# Tuning a minibinder against a Flavisolibacter receiver domain

The target was a response regulator receiver domain-containing protein from Flavisolibacter. Its site comprised a largely hydrophobic helix face, a neighboring loop and the start of another helix, with charged residues around the rim.

Target sequence: MAKILVIDDDPDIRTVLNILLKKQGHLVDTASREEEVFEKITEFQPAIILLDVLLSGADGRMICQQVKANKETSHISVIMFSAHPGAAGKIDSYGADDFISKPVNTDSLISKIQNQLKLSN

Starting binder, 91 residues: MDVFEFILEILFILINMRDSSSGSGSVGRLIKILKKALENVDDREKSRKMIADYRSIIAKFKYENKDDDDDDDKREIERLITELTEAVRKN

Co-folded model of the target and the binder:
């Protein structure tokens, strides 16, 4: 069981991930906009952030960089997801802990979350 | 895989197809039906009924996308729909 924050501007993705992750026994909160992210981090205190590279009006990679640059949030595991293979090649330079190619594979997502939780323990 | 897991896999692929502009109007309708089935997964009768009524929308999806034979997402959707249909029948 962990606290997982899902950051994606697609309401369908937020709904599907919320249902999936709660069924796995996690606590879940969501954010749809860059402006919500750090307030949600403060209020919810997630162990893991699932973060889309493409957000309306924002670049998820820059959000990841901000999370990792801040000493109060740099411990949070960030798993990014993207449709573009080229974006995956540069995600490490923004500090992401892992990535998932779209379309999301359920078993892969669960496995990557479990791996990040093992590393934190 | 059970019904819940098949619905999830199909939804992730359909949403990706919609966002990449490779889908059709039936993609949006399938997303709506499967999201409702997913939200009601703990009510077996309700979710089975929603999935069982999707046949005409699946046929339209196949027709509207028939010219995309080399689309890996389309092939995976068709495979998963077949497996979902069988899983629903077993329940």
């Amino acid at each position: 069981m962990a606290k997982i924050l899902v950051i994606d501007d697609d309401p369908d993705i937020r709904t599907v991930l919320n249902i999936l992750l709660k069924k796995q026994g996690h606590l879940v909160d969501t954010a749809s906009r860059e402006e919500e992210v750090f307030e949600k981090i403060t209020e919810f205190q997630p162990a893991i952030i699932l973060l889309d590279v493409l957000l309306s009006g924002a670049d998820g990679r820059m959000i990841c960089q901000q999370v990792k640059a801040n000493k109060e949030t740099s411990h949070i595991s960030v798993i990014m997801f993207s449709a573009h293979p080229g974006a995956a090649g540069k995600i490490d330079s923004y500090g992401a802990d892992d990535f998932i190619s779209k379309p999301v594979n359920t078993d892969s997502l669960i496995s990557k979350i479990q791996n990040q939780l093992k590393l934190s323990n | 895989m059970d019904v819940f897991e098949f619905i999830l896999e199909i939804l992730f692929i359909l949403i990706n197809m919609r966002d990449s502009s490779s889908g059709s109007g039936s993609v949006g309708r399938l997303i709506k039906i499967l999201k409702k089935a997913l939200e009601n997964v703990d009510d077996r009768e309700k979710s089975r009924k929603m999935i069982a009524d999707y046949r005409s929308i699946i046929a339209k999806f196949k027709y509207e996308n028939k010219d995309d034979d080399d689309d890996d997402d389309k092939r995976e959707i068709e495979r998963l729909i077949t497996e979902l249909t069988e899983a629903v029948r077993k329940n």

Initially, binder helix 1 laid F4, L8, L11, F12 and I15 across target I13, V16, L17, I19 and L20, with helix 2 alongside. All structures and outcomes here were computed, and none was measured at the bench. Replacements always refer to the binder, and each variant was compared with the incumbent, the best design up to that point.

## 1. R18->S, D73->W

With R18->S and D73->W introduced, the predicted verdict for binding was impairment. R18 on helix 1 had formed salt bridges with target D10 and D12, whereas serine made no steady contact. Position 73 on helix 4 lost only a faint touch on target P103. The lost charge pairing seemed the likelier cause, though neither replacement was tested alone.

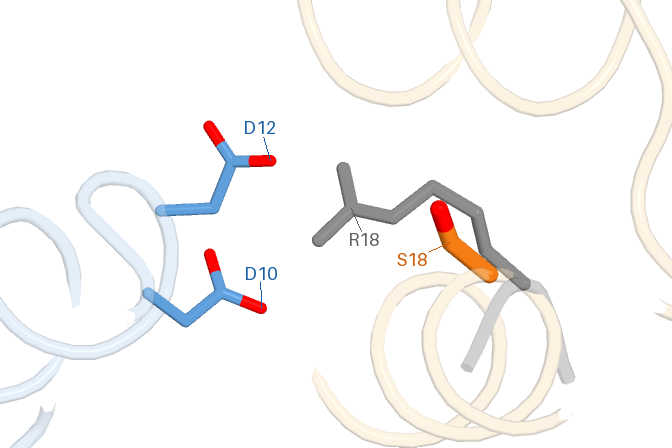
R18->S beside target D10 and D12, with the old side chain gray, the new one orange and target residues blue. Only one of the repeated predictions is pictured each time, with dashes for its possible hydrogen bonds; the description keeps to bonds found in a majority of the models.

## 2. I13->F, K35->H, E39->D, D42->F

For the variant with I13->F, K35->H, E39->D and D42->F, the computed verdict was a greatly impaired binder. Binder I13 had rested on target P103, and K35 had paired with target D12, while E39 and D42 only grazed the site. The variant could not be placed reliably, so its contacts offered no explanation.

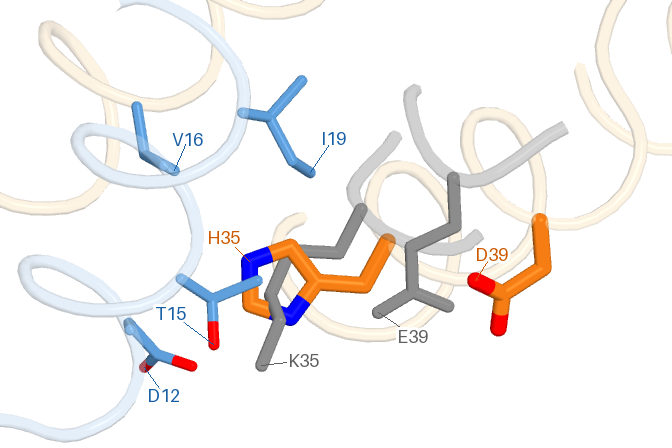
K35->H and E39->D with target D12, T15, V16 and I19.

## 3. L8->I, E9->Q

When L8->I and E9->Q were applied, binding was predicted to strengthen. On helix 1, I8 kept leucine's contact with target L20 and added V16 and T106. Q9 hydrogen bonded to the backbone of target V104 and T106, where glutamate had engaged only T106.

An amide can donate as well as accept hydrogen bonds, which plausibly suited this exposed backbone, although the wider packing may have helped too. This variant became the incumbent.

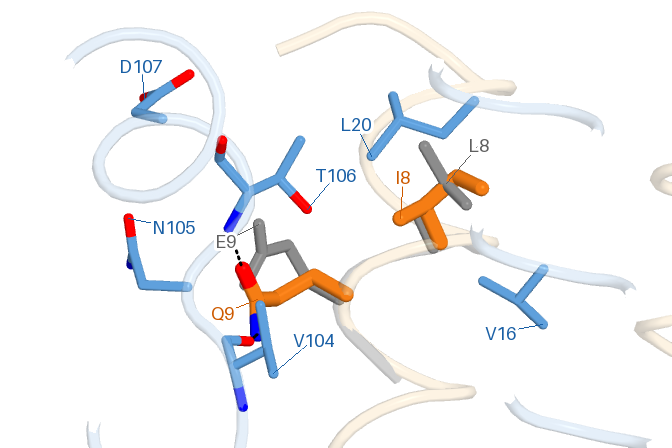
L8->I and E9->Q with target V16, L20, V104 and T106.

## 4. E5->M, N16->S

E5->M with N16->S had essentially no predicted effect on binding. On helix 1, M5 reached target L20 and T106 where glutamate had made no steady contact, and S16 touched target P103 as asparagine had. The extra packing brought no net gain, and the incumbent stayed.

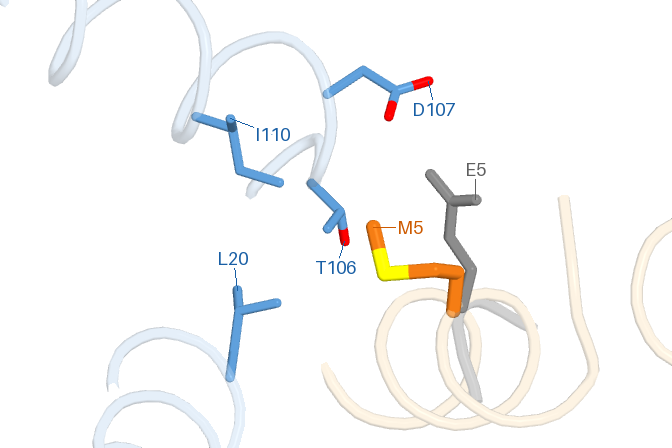
E5->M near target L20, T106 and D107.

## 5. I13->V, L38->E

Once I13->V and L38->E were introduced, the prediction was severe impairment. V13 still met target P103. On helix 2, however, L38 had covered target V16 and I19, and glutamate merely brushed I19. Other helix 2 contacts rearranged, and binder F4 lost target L20. Placing a carboxylate against a hydrophobic patch was the probable cost.

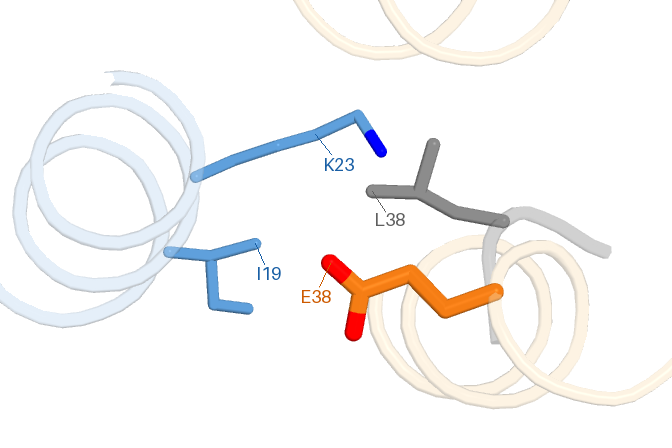
L38->E near target I19 and K23, with the old binder overlaid on the new pose.

## 6. I13->L, N16->T, E39->D, Y63->S

The variant carrying I13->L, N16->T, E39->D and Y63->S was modelled as an impaired binder. L13 and T16 both retained target P103, D39 gave up faint contacts, and position 63 stayed off the interface. Elsewhere, binder K35 lost target D12 and T15, binder E78 approached the like-charged D12, and binder V88 met target I19. That suggested a rearrangement, which could not be traced to one replacement.

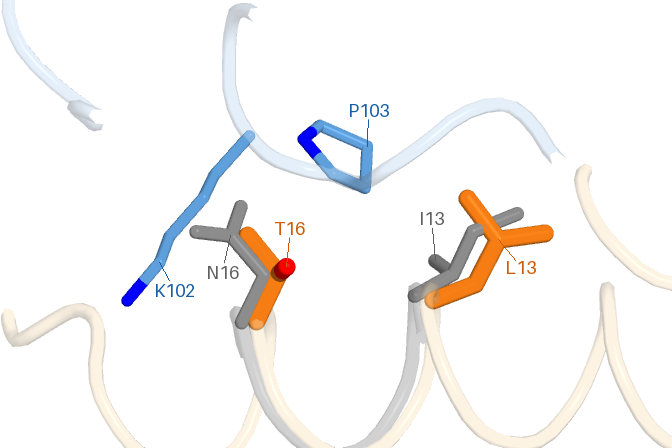
N16->T and I13->L beside target K102 and P103.

## 7. F4->R, R18->Y, D19->Q, E39->D

When F4->R, R18->Y, D19->Q and E39->D were applied, predicted binding persisted about unchanged. R4 lost phenylalanine's contacts with target I19 and L20 and sat against the like-charged K23. Y18 gave up the salt bridges, and D39 had no steady contact.

Meanwhile, Q19 replaced a repulsion with target D10 by a hydrogen bond, which may have offset the losses. None of these replacements was kept.

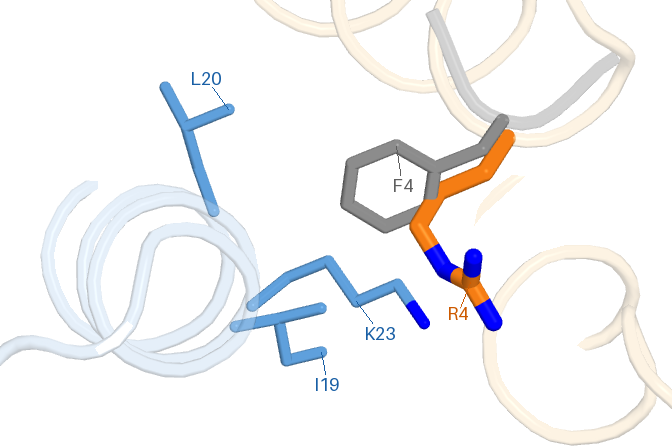
F4->R with target I19, L20 and K23.

## 8. I8->L, L11->I, R18->L, E39->K

Against this target, I8->L, L11->I, R18->L and E39->K were computed to be unfavorable. L8 lost target V16, and L18 could not pair with target D10 and D12. Binder Q9 and F12 also lost target V104 and L20, respectively. I11 kept target V16 and K39 gained packing against target I19, apparently too little to compensate.

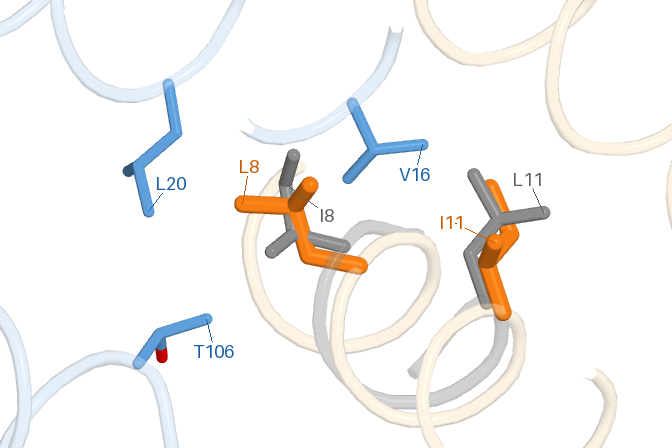
I8->L and L11->I with target V16, L20 and T106.

## 9. I13->N, N16->S, S20->K, I57->E

With I13->N, N16->S, S20->K and I57->E introduced, the predicted verdict was improvement. N13 and S16 lay against target P103, as their predecessors had. Position 20 on helix 1 and position 57 on helix 3 made no steady target contact before or after. The contacts did not explain the gain, and all four replacements passed into the new incumbent.

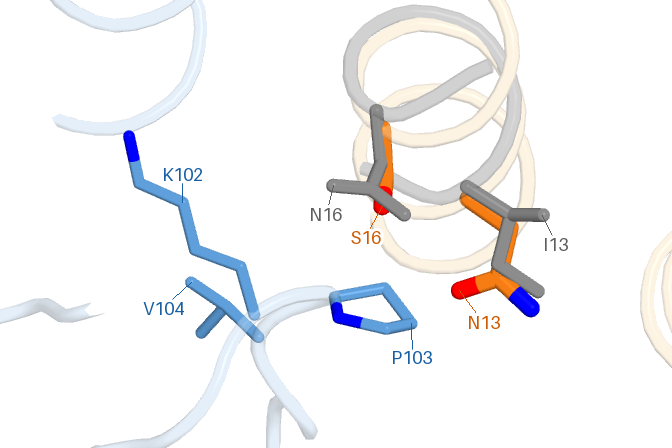
N16->S and I13->N beside target K102, P103 and V104.

## 10. N13->L, S16->D, K35->L, K66->H

For the variant with N13->L, S16->D, K35->L and K66->H, the computed verdict was an equivalent binder. Positions 13 and 16 still touched target P103, and loop position 66 remained uninvolved. L35 lost the salt bridge but kept packing against target D12 and T15, hinting that the charge was dispensable. The incumbent stayed.

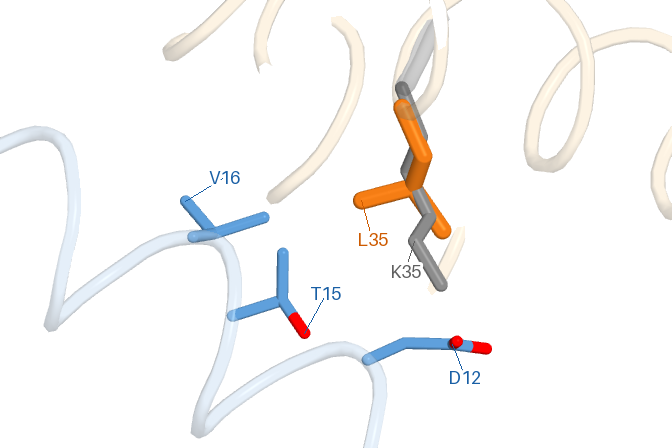
K35->L with target D12, T15 and V16.

## 11. Q9->R, F12->M

When Q9->R and F12->M were applied, binding was predicted to weaken. R9 only skimmed target N105, T106 and D107, losing glutamine's hydrogen bonds. M12 kept target V16, L17 and V104 but missed I13 and L20, which the broader aromatic ring had reached. Either loss in the middle of helix 1 could have accounted for the result.

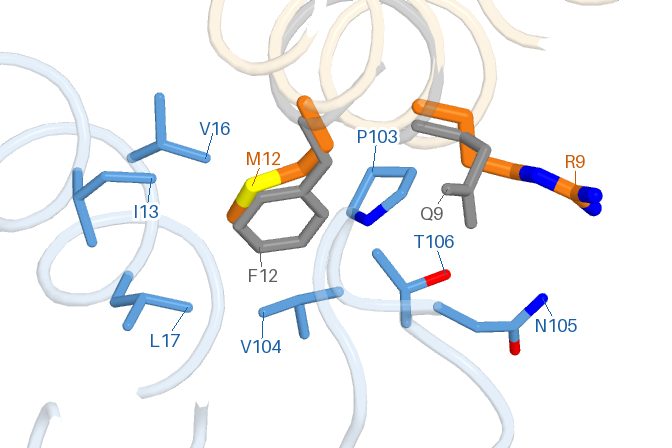
F12->M and Q9->R with target I13, V16, L17, V104 and T106.

## 12. K35->Y, Y63->K

K35->Y with Y63->K had no appreciable effect on modelled binding. Y35 exchanged the salt bridge to target D12 for a hydrogen bond and extended its packing to target V16. K63 on helix 3 stayed clear. Binder I8 lost target T106 and binder F12 lost target I13, perhaps cancelling any benefit, and the variant was not retained.

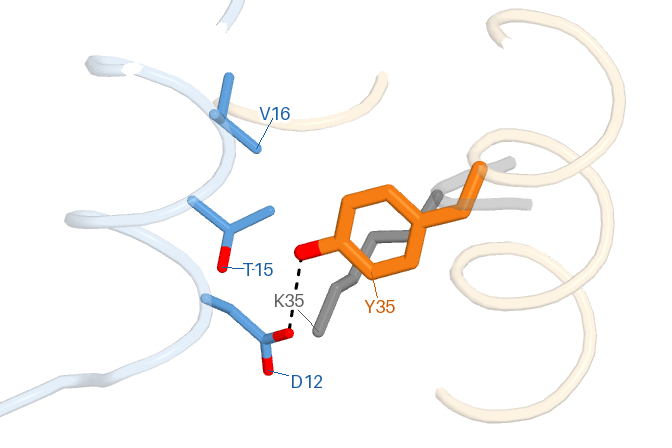
K35->Y with target D12, T15 and V16.

## 13. K35->Y, A59->D

With K35->Y and A59->D introduced, the prediction was no real change. Tyrosine made the same contacts as in variant 12, with the same losses elsewhere, and position 59 on helix 3 did not engage the target. Together the two variants suggested that tyrosine was an even trade for lysine. The incumbent kept K35 and A59.

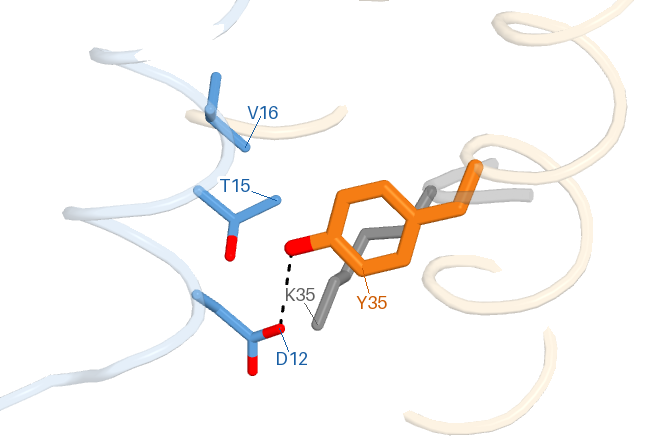
K35->Y beside target D12, T15 and V16.

## 14. E5->M, L80->N

The variant carrying E5->M and L80->N was modelled as a greatly impaired binder. M5 removed a repulsion with target D107 and touched target L20, while binder N13 lost target P103 and binder I31 gained target D12. Position 80 on helix 4 had no steady target contact in either form.

Since M5 had been tolerated in variant 4, suspicion fell on N80, which may have disturbed the binder's own hydrophobic packing.

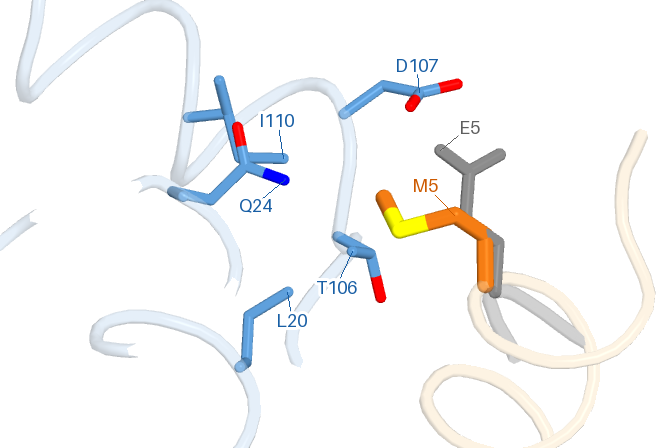
E5->M near target L20, Q24, T106 and D107.

## 15. F4->A, I15->V, S16->P, E39->K

When F4->A, I15->V, S16->P and E39->K were applied, binding was predicted to weaken sharply. A4 lost target I19 and L20 and hardly reached K23. V15 retained target D12 and I13, but P16 lost target P103, K39 made no steady contact, and the binder shifted on the site. Proline lacks the backbone NH that a helix relies on, so distortion of helix 1 may have compounded the lost packing.

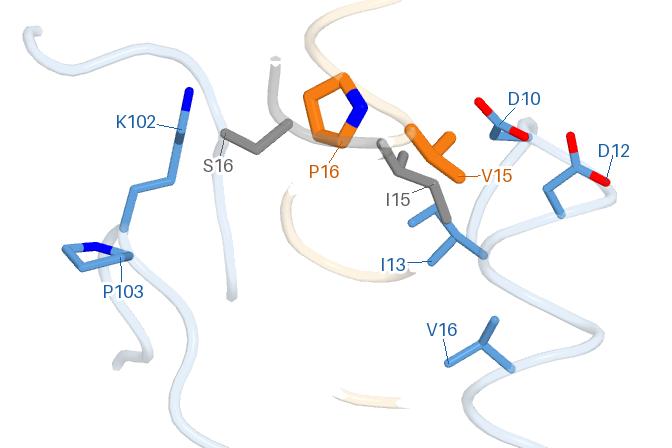
I15->V and S16->P with target D12, I13, K102 and P103.

## 16. S16->T, K35->L, D42->N, D69->R

Against this target, S16->T, K35->L, D42->N and D69->R were computed to be about neutral. T16 touched target K102 as well as P103, and loop position 69 stayed away. L35 and the loop residue N42 gave up salt bridges to target D12 and K23, respectively, suggesting that these rim pairs mattered little. The incumbent remained.

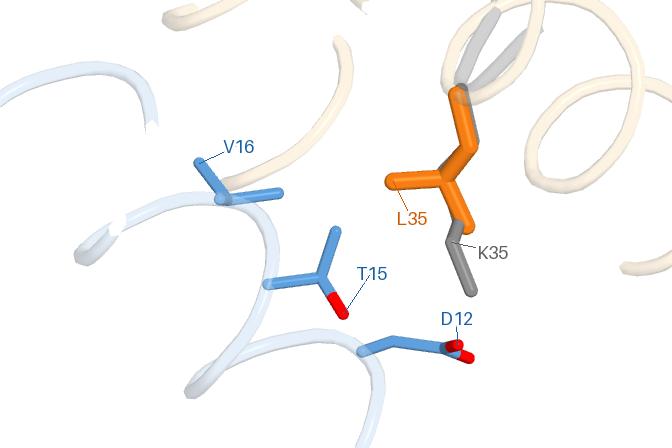
K35->L beside target D12, T15 and V16.

## 17. F12->M, N13->F

With F12->M and N13->F introduced, the predicted verdict was impairment. M12 again lost target I13 and L20, F13 kept target P103, and binder Q9 lost some of its hydrogen bonding to target T106. Both variants containing M12 fared worse, pointing to the ring's value, although neither isolated it.

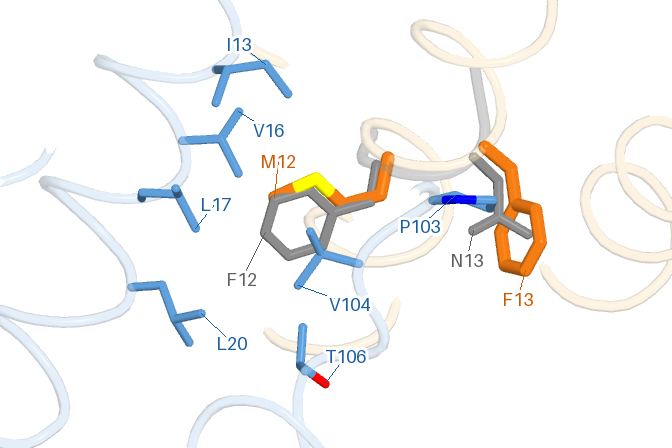
F12->M and N13->F with target I13, V16, L17, L20 and P103.

## The best design and what the target favored

The best design was variant 9, which carried L8->I, E9->Q, I13->N, N16->S, S20->K and I57->E. Its predicted binding was far better than that of the start, and its interface was modelled with confidence.

Final sequence: MDVFEFIIQILFNLISMRDKSSGSGSVGRLIKILKKALENVDDREKSRKMIADYRSEIAKFKYENKDDDDDDDKREIERLITELTEAVRKN

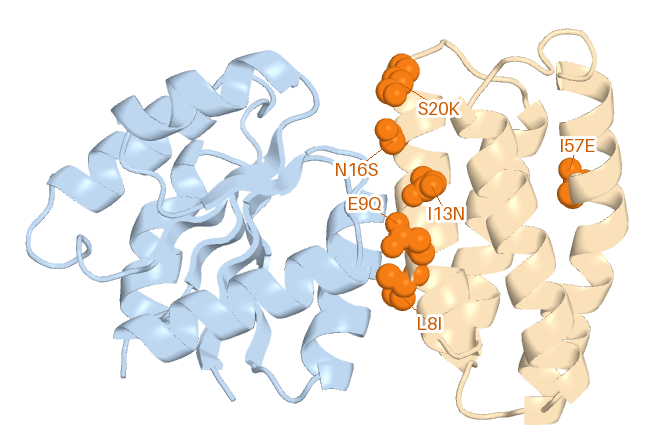
The whole final complex, with the target pale blue, the binder pale orange and side chains that differ from the start as orange spheres.

The predictions favored an unbroken helix 1 presenting a hydrophobic stripe. At its center, aromatic F12 spanned target I13, V16, L17, L20 and V104, flanked by binder F4, I8, L11 and I15, with nonpolar L38 on helix 2 covering target I19. Isoleucine at binder position 8 and glutamine at 9 were favored as a pair, combining wider packing with hydrogen bonds to the backbone of target V104 and T106.

The rim was more forgiving. Binder R18 suited target D10 and D12, though its loss was tolerated in a variant that also neutralized binder D19. Binder position 35 accepted lysine, leucine or tyrosine, and positions 13 and 16 accepted several side chains against target P103, with small polar ones in the best design.

The things to avoid were all inferred from combined replacements. The predictions argued against methionine at binder position 12, arginine at 9, an acid at 38, proline within helix 1, and a polar substitute for L80, even though that leucine made no steady contact with the target.